# Designing a minibinder against a DUF4274 protein

The target was a DUF4274 domain-containing protein from Eubacteriales.

Target sequence: MDKEKEKFIQQILYEKDIEEVLKVVQAINDPEMLYMYAYNYNWDNGFEIPKNIIFNDCCDLSTALMIFYSVDGYRYLQKKDEKNDSLKEWSVFIKELYNRILKNSFIKSNTKFVPPLNKVQIFKLKKVLGMEEHIFLEEIGSNDLNISL

Starting binder: MDKLTIYLHANATPERWKKLVKLVMKVAKEGGSVDEIMKEEGLFDFPEKIQKKFRKAYEKVLKEVKDIDDEKEVQKHLHKSLKKAKEEIKKEFN

Folding the sequences together gives this model.
Amino acid sequence: MDKEKEKFIQQILYEKDIEEVLKVVQAINDPEMLYMYAYNYNWDNGFEIPKNIIFNDCCDLSTALMIFYSVDGYRYLQKKDEKNDSLKEWSVFIKELYNRILKNSFIKSNTKFVPPLNKVQIFKLKKVLGMEEHIFLEEIGSNDLNISL
Amino acid sequence: MDKLTIYLHANATPERWKKLVKLVMKVAKEGGSVDEIMKEEGLFDFPEKIQKKFRKAYEKVLKEVKDIDDEKEVQKHLHKSLKKAKEEIKKEFN
């Protein structure tokens, strides 16, 4: 990742308003740029921008999985049928992302992803997950883009 | 943990974030207590171990931003400190 890309990502993280960020995120065609933006995304800003990330055609599987776990995907995998009116936006977002990951809707790139799960969590998930859900437990890629900006 | 998930996700909006940034700037400028931030964010409702993580994160931010007038720069400091605290909390509650 070069310095010009890092500066651009910092601008959409901290300087641009939400309307401009949405347009920029929709136009990104670099999978690594989407990953690095999403890795540094401030979730206190809600789900509108992340929705535009996961529906961008260049969003890769590593970015999708990283986002999934960033919004408490471990909890979602343990209890998929959860009802709480105050969590409706979260529930809608994470269910859509879950389904897109299962349907293999994302491209693959060299971006590294390691599930942020310890041995106990992996053991618990293997007890409740079907074979098709093992995609959530896989390590992929080799290019580590977990850079704090 | 359901309470932490509700805190993190139920009311996440750009407007709430901007309000929090402004509160941090006000407290830093006036030399106020981190307790004002903790109270406004409802953080006293969490177990003491979680409270300590958030307190440490906000105390660090207050020191870093006391001489910063640029709201965009303050939010950068706040985001990085809170992200670290939230990650540490999630590791503890595996």

All structures and outcomes here were computed, not measured, with each effect judged by comparing predicted interfaces.

1. The first round tried A10T, at a binder loop alanine that rested against the target's S86. The variant scored far below the starting design, which remained the baseline. It had no reliable placement on the target, suggesting that a branched side chain fits poorly here.

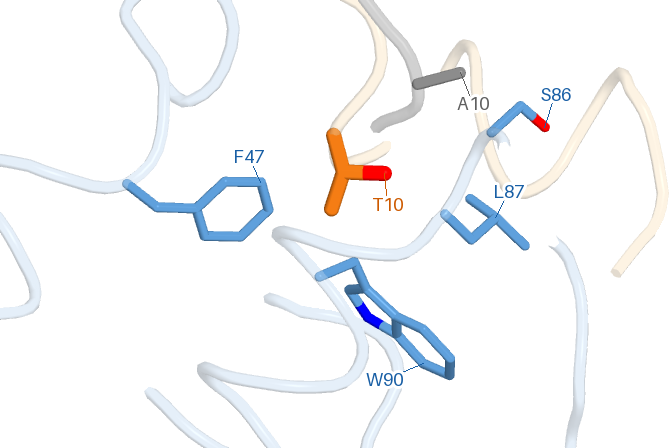
A10T laid onto the earlier design's pose, with the old side chain gray, the new one orange and target residues F47, S86, L87 and W90 blue. In every panel, a dashed line is a polar contact in that particular model; some don't hold up in repeat predictions, and the text doesn't count them.

2. K80Y replaced a lysine in the binder's helix 5 that touched the target's L149. Predicted binding was much worse, and the swap was dropped. No dependable complex emerged; a rigid ring may not fit where a flexible lysine did.

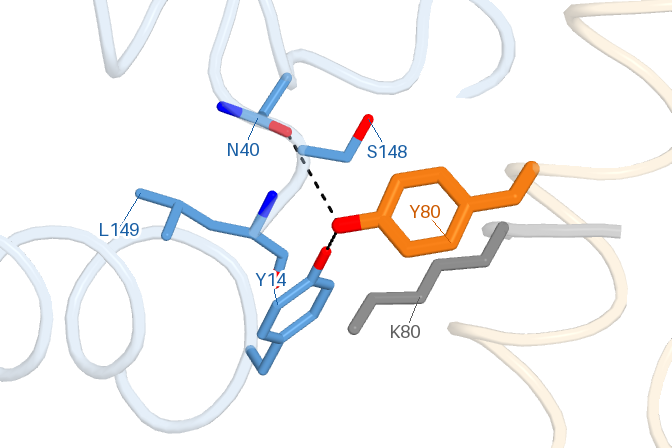
K80Y with target residues Y14, N40, S148 and L149.

3. I89L changed a helix 5 residue that had no steady contact with the target. This design was predicted to bind better and became the baseline. The leucine made no lasting contact either, while binder H9 shifted its packing from target F47 to D72. The contacts did not clearly explain the gain.

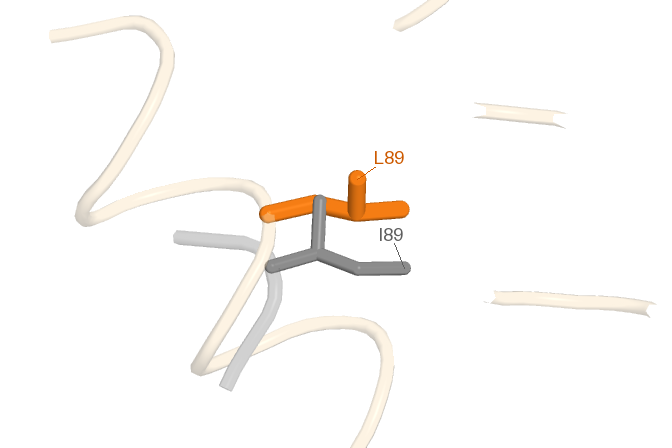
I89L, with no target residue near enough to draw.

4. In helix 5, H79 hydrogen-bonded to the target's Y14 and the backbone of N40, and packed against N40 and N42. Swapping it, H79L, was expected to reduce affinity sharply. The binder found no convincing position, perhaps because leucine cannot supply those hydrogen bonds.

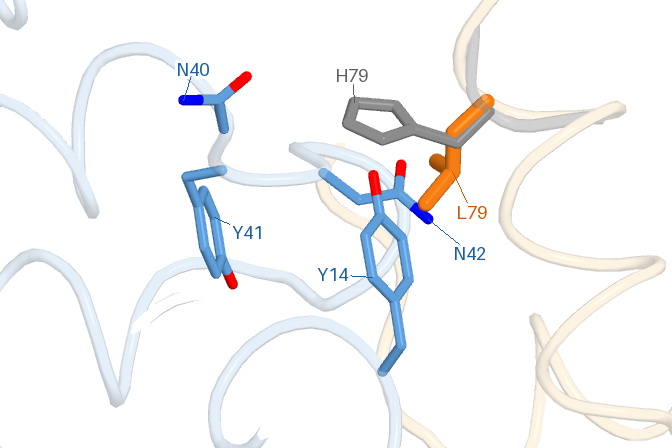
H79L laid onto the earlier pose, near target Y14, N40 and N42.

5. P14D/K80G altered a helix 2 proline lying against target N45 and a lysine that now only grazed target Y14, S148 and L149. The pair scored far below the baseline. The aspartate just brushed target D44 and N45, the glycine held no contact, and binder Q75 and H79 lost hydrogen bonds to the target's backbone. Repulsion from D44 or a helix loosened by glycine could have been responsible.

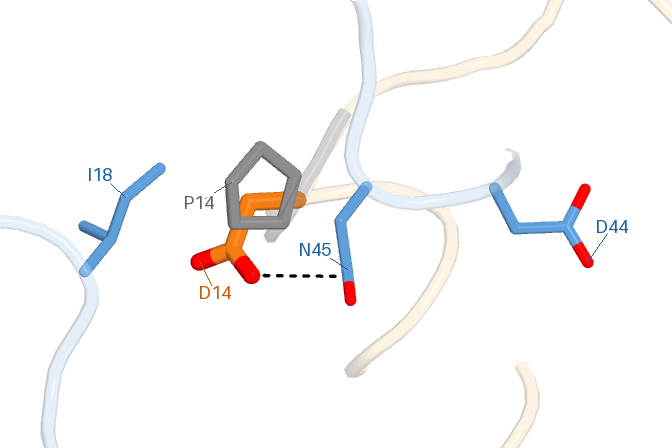
P14D with target I18, D44 and N45.

6. A12Y put an aromatic ring on a binder loop residue that sat against target D44. It was predicted to bind worse. The tyrosine reached target W43 and F47 instead, but binder A10 left target S86, and two binder residues, Q75 and H79, stopped hydrogen-bonding to target Y14. Making room for the ring probably nudged the binder aside.

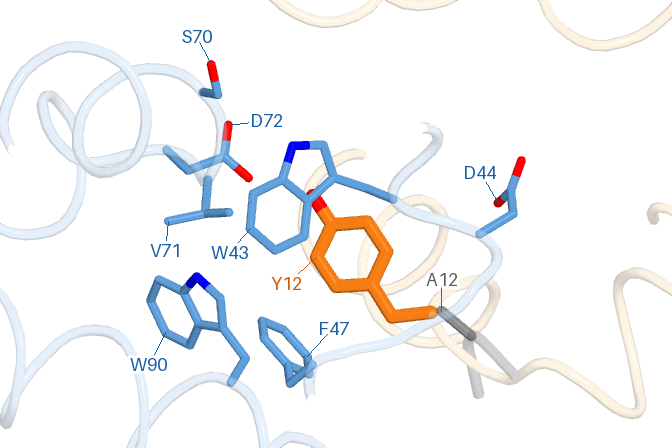
A12Y with target W43, D44 and F47.

7. A10V returned to the alanine beside target S86. The result fell far below the baseline in score. Valine leaned on target L87 instead, and target D72 lost its hydrogen bond with binder H9 and its salt bridge with binder K90. Threonine and valine both branch close to the backbone, so shape seemed a likelier problem than polarity.

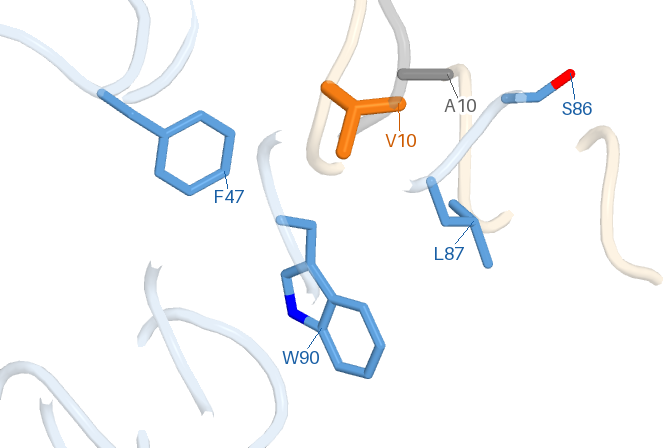
A10V with target S86, L87 and W90.

8. I6E introduced a charge in helix 1, where isoleucine packed against target L87. Predicted affinity was essentially unchanged, and the baseline kept I6. The glutamate hydrogen-bonded to target N84 and S86, apparently an even trade for the hydrophobic contact.

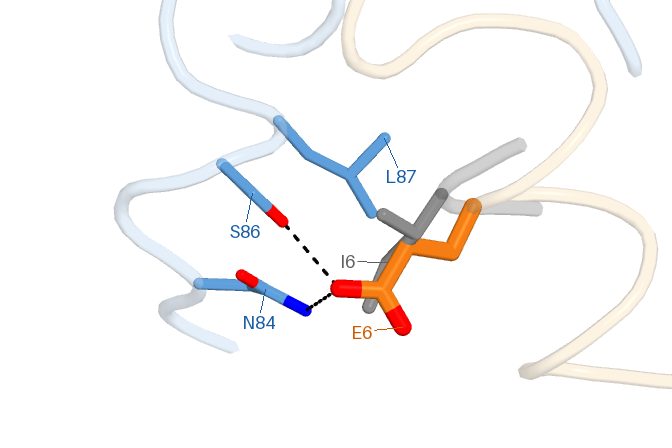
I6E with target N84, S86 and L87.

9. H79R revisited the histidine that met target Y14, N40 and N42. This variant was predicted to bind far worse, and its placement was uncertain. Arginine can donate hydrogen bonds, so together with the leucine result, this suggested a need for histidine's compact shape as well as its polarity.

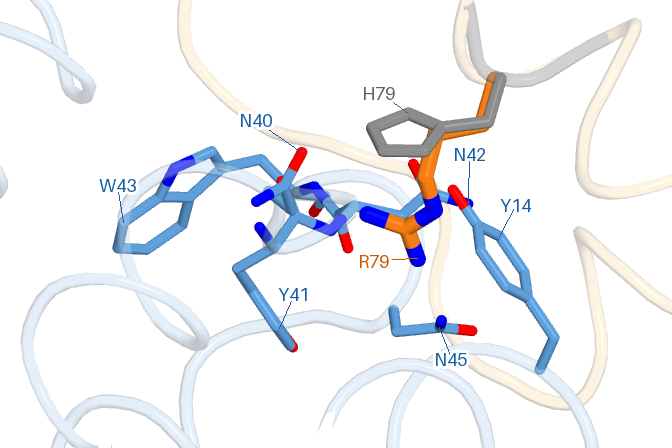
H79R overlaid on the earlier pose, beside target Y14, N40 and N42.

10. H9D replaced the helix 1 histidine that packed against target V71, D72 and W90 and hydrogen-bonded to D72. A large loss of affinity was predicted. No trustworthy arrangement formed, plausibly because the swap removed a ring and set one negative charge beside another.

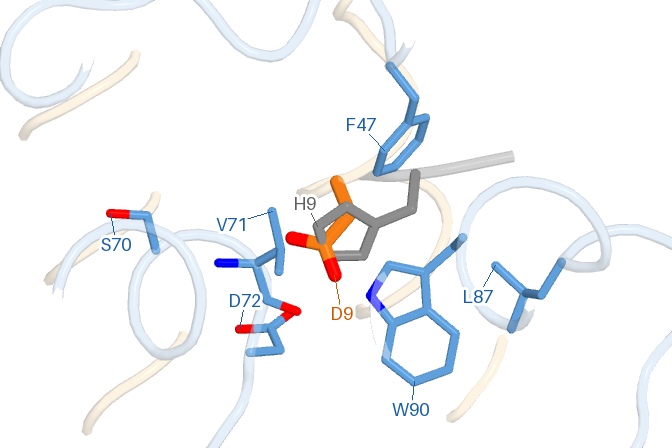
H9D laid onto the earlier pose, near target V71, D72 and W90.

11. W17S/K72L changed a helix 2 tryptophan lying across target N42 and D44, and a helix 5 lysine touching target E15. Together they scored far below the baseline. Serine touched D44 and hydrogen-bonded to target N45, leucine moved to target Y14, and binder Q75 and H79 lost their hydrogen bonds to the target. Losing either the broad ring or the charge near E15 may have mattered; neither was tested alone.

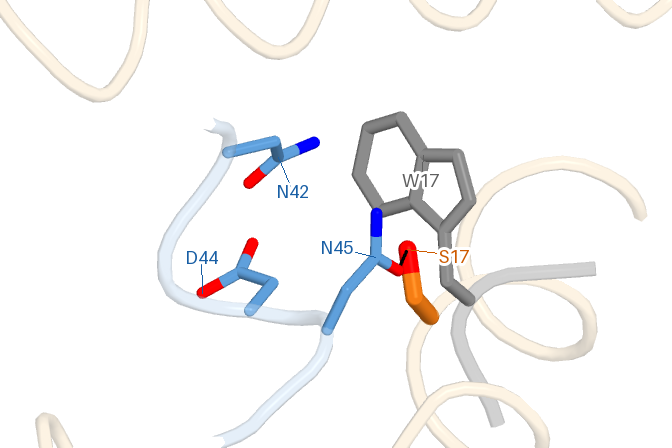
W17S with target N42, D44 and N45.

12. K90R swapped a helix 5 lysine that formed a salt bridge with target D72 and a hydrogen bond to the backbone of target S70. It was expected to enhance affinity and joined I89L in the baseline. Arginine kept both interactions and added a backbone hydrogen bond to target Q121, while binder K91 engaged target P116 and N118. Its longer reach and broader charged group may have let this end of the helix settle better.

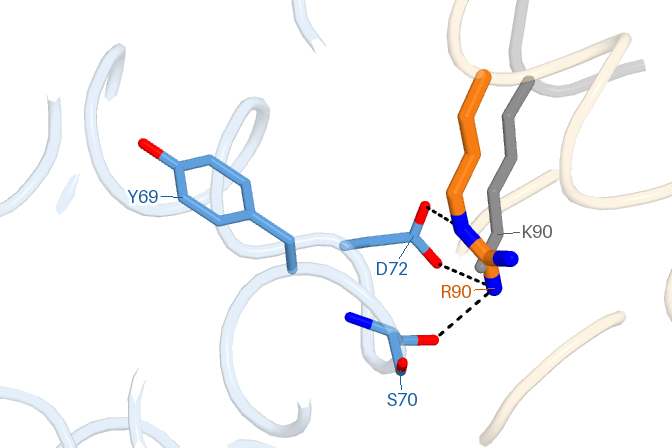
K90R with target Y69, S70 and D72.

13. At the binder's C-terminus, N94 touched target Y74 and made a backbone hydrogen bond to target K124. N94D scored about level with the baseline and was not adopted. Aspartate kept the Y74 contact but lost the K124 bond, which perhaps contributed little.

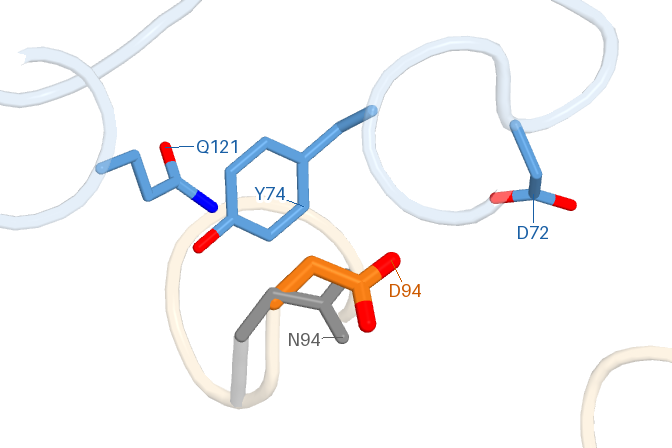
N94D with target D72, Y74 and Q121.

14. F93Y/N94D combined that swap with one at the neighboring loop phenylalanine, which had no stable target contact. The pair was predicted to bind better, and both were carried forward. Y93 packed against target D72, Y74 and R75, hydrogen-bonded to D72, and used its backbone to bond with target Q121. The D94 backbone bonded to target Y74, R75 and Q78. Since N94D alone had been neutral, the tyrosine's hydroxyl was the likely source of the gain, possibly with help from the aspartate.

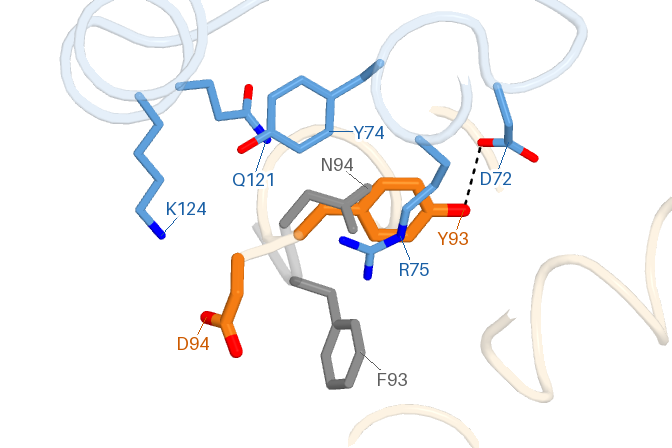
F93Y/N94D with target D72, Y74, R75 and Q121.

15. A12K placed a positive charge at the loop alanine next to target D44. It was expected to reduce affinity greatly. Although a salt bridge might have seemed possible, no clear binding mode appeared. As with tyrosine, the side chain was probably too large for this spot.

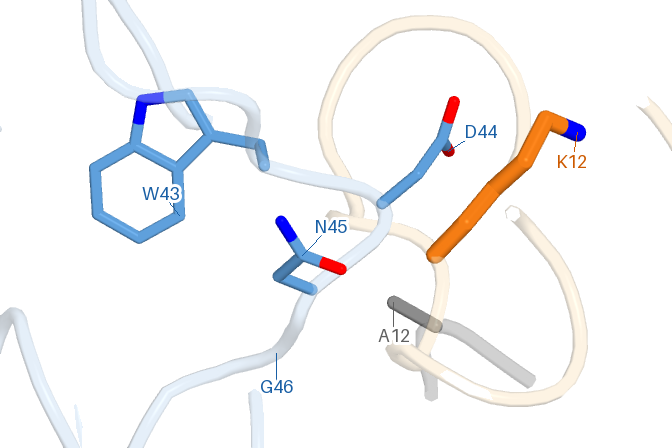
A12K overlaid on the earlier pose, beside target W43, D44 and N45.

16. H9Y enlarged the ring that sat against target V71 and W90 and hydrogen-bonded to D72. The variant scored below the baseline. Tyrosine added packing on target F47 and D72, but hydrogen-bonded to the backbone of target S70 instead. With aspartate also disfavored, histidine seemed to offer the best mix of modest ring size and a bond to D72.

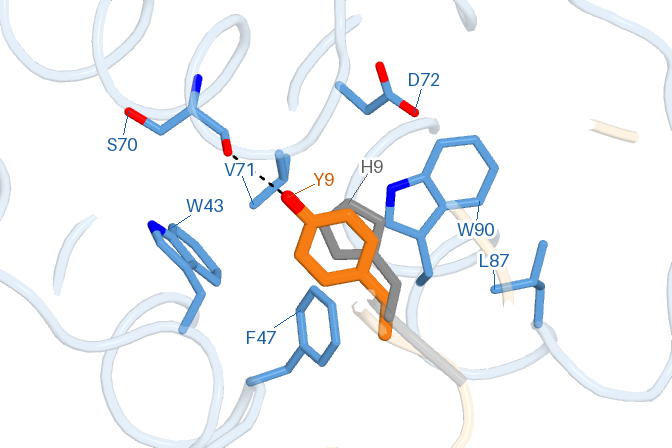
H9Y with target F47, S70, V71, D72 and W90.

The best design overall carried I89L/K90R/F93Y/N94D and was predicted to bind far better than the start.

Final binder: MDKLTIYLHANATPERWKKLVKLVMKVAKEGGSVDEIMKEEGLFDFPEKIQKKFRKAYEKVLKEVKDIDDEKEVQKHLHKSLKKAKEELRKEYD

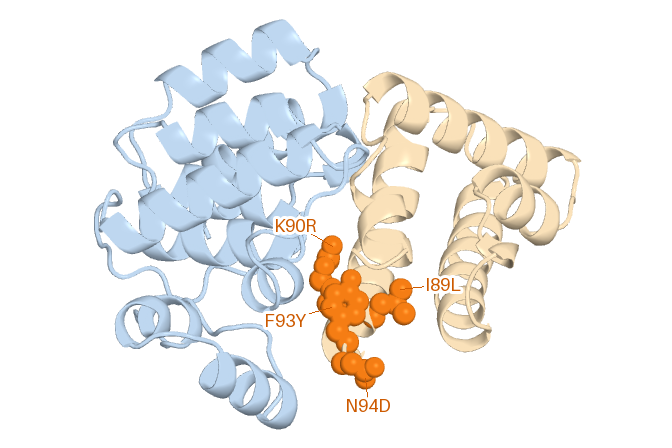
The whole final complex, with the target pale blue, the binder pale orange and side chains that differ from the start as orange spheres.

The predictions favored a binder built around two target aspartates. Target D72 was best served by histidine at binder position 9, arginine at 90 and tyrosine at 93, which combined polar bonds with packing. Target D44 met the binder's T13 backbone, a salt bridge from K86, and packing from A12 and W17. Histidine was also preferred at binder position 79, facing target Y14, N40 and N42. Leucine helped at 89 without a steady contact, while positions 6 and 94 tolerated an acidic side chain.

The predictions argued against replacing either interface histidine or enlarging the loop alanines at 10 and 12. They also disfavored tyrosine at 80 and the pairs P14D/K80G and W17S/K72L. The gains in predicted binding came from conservative swaps near the binder's C-terminus, which extended the interface while leaving its center largely intact.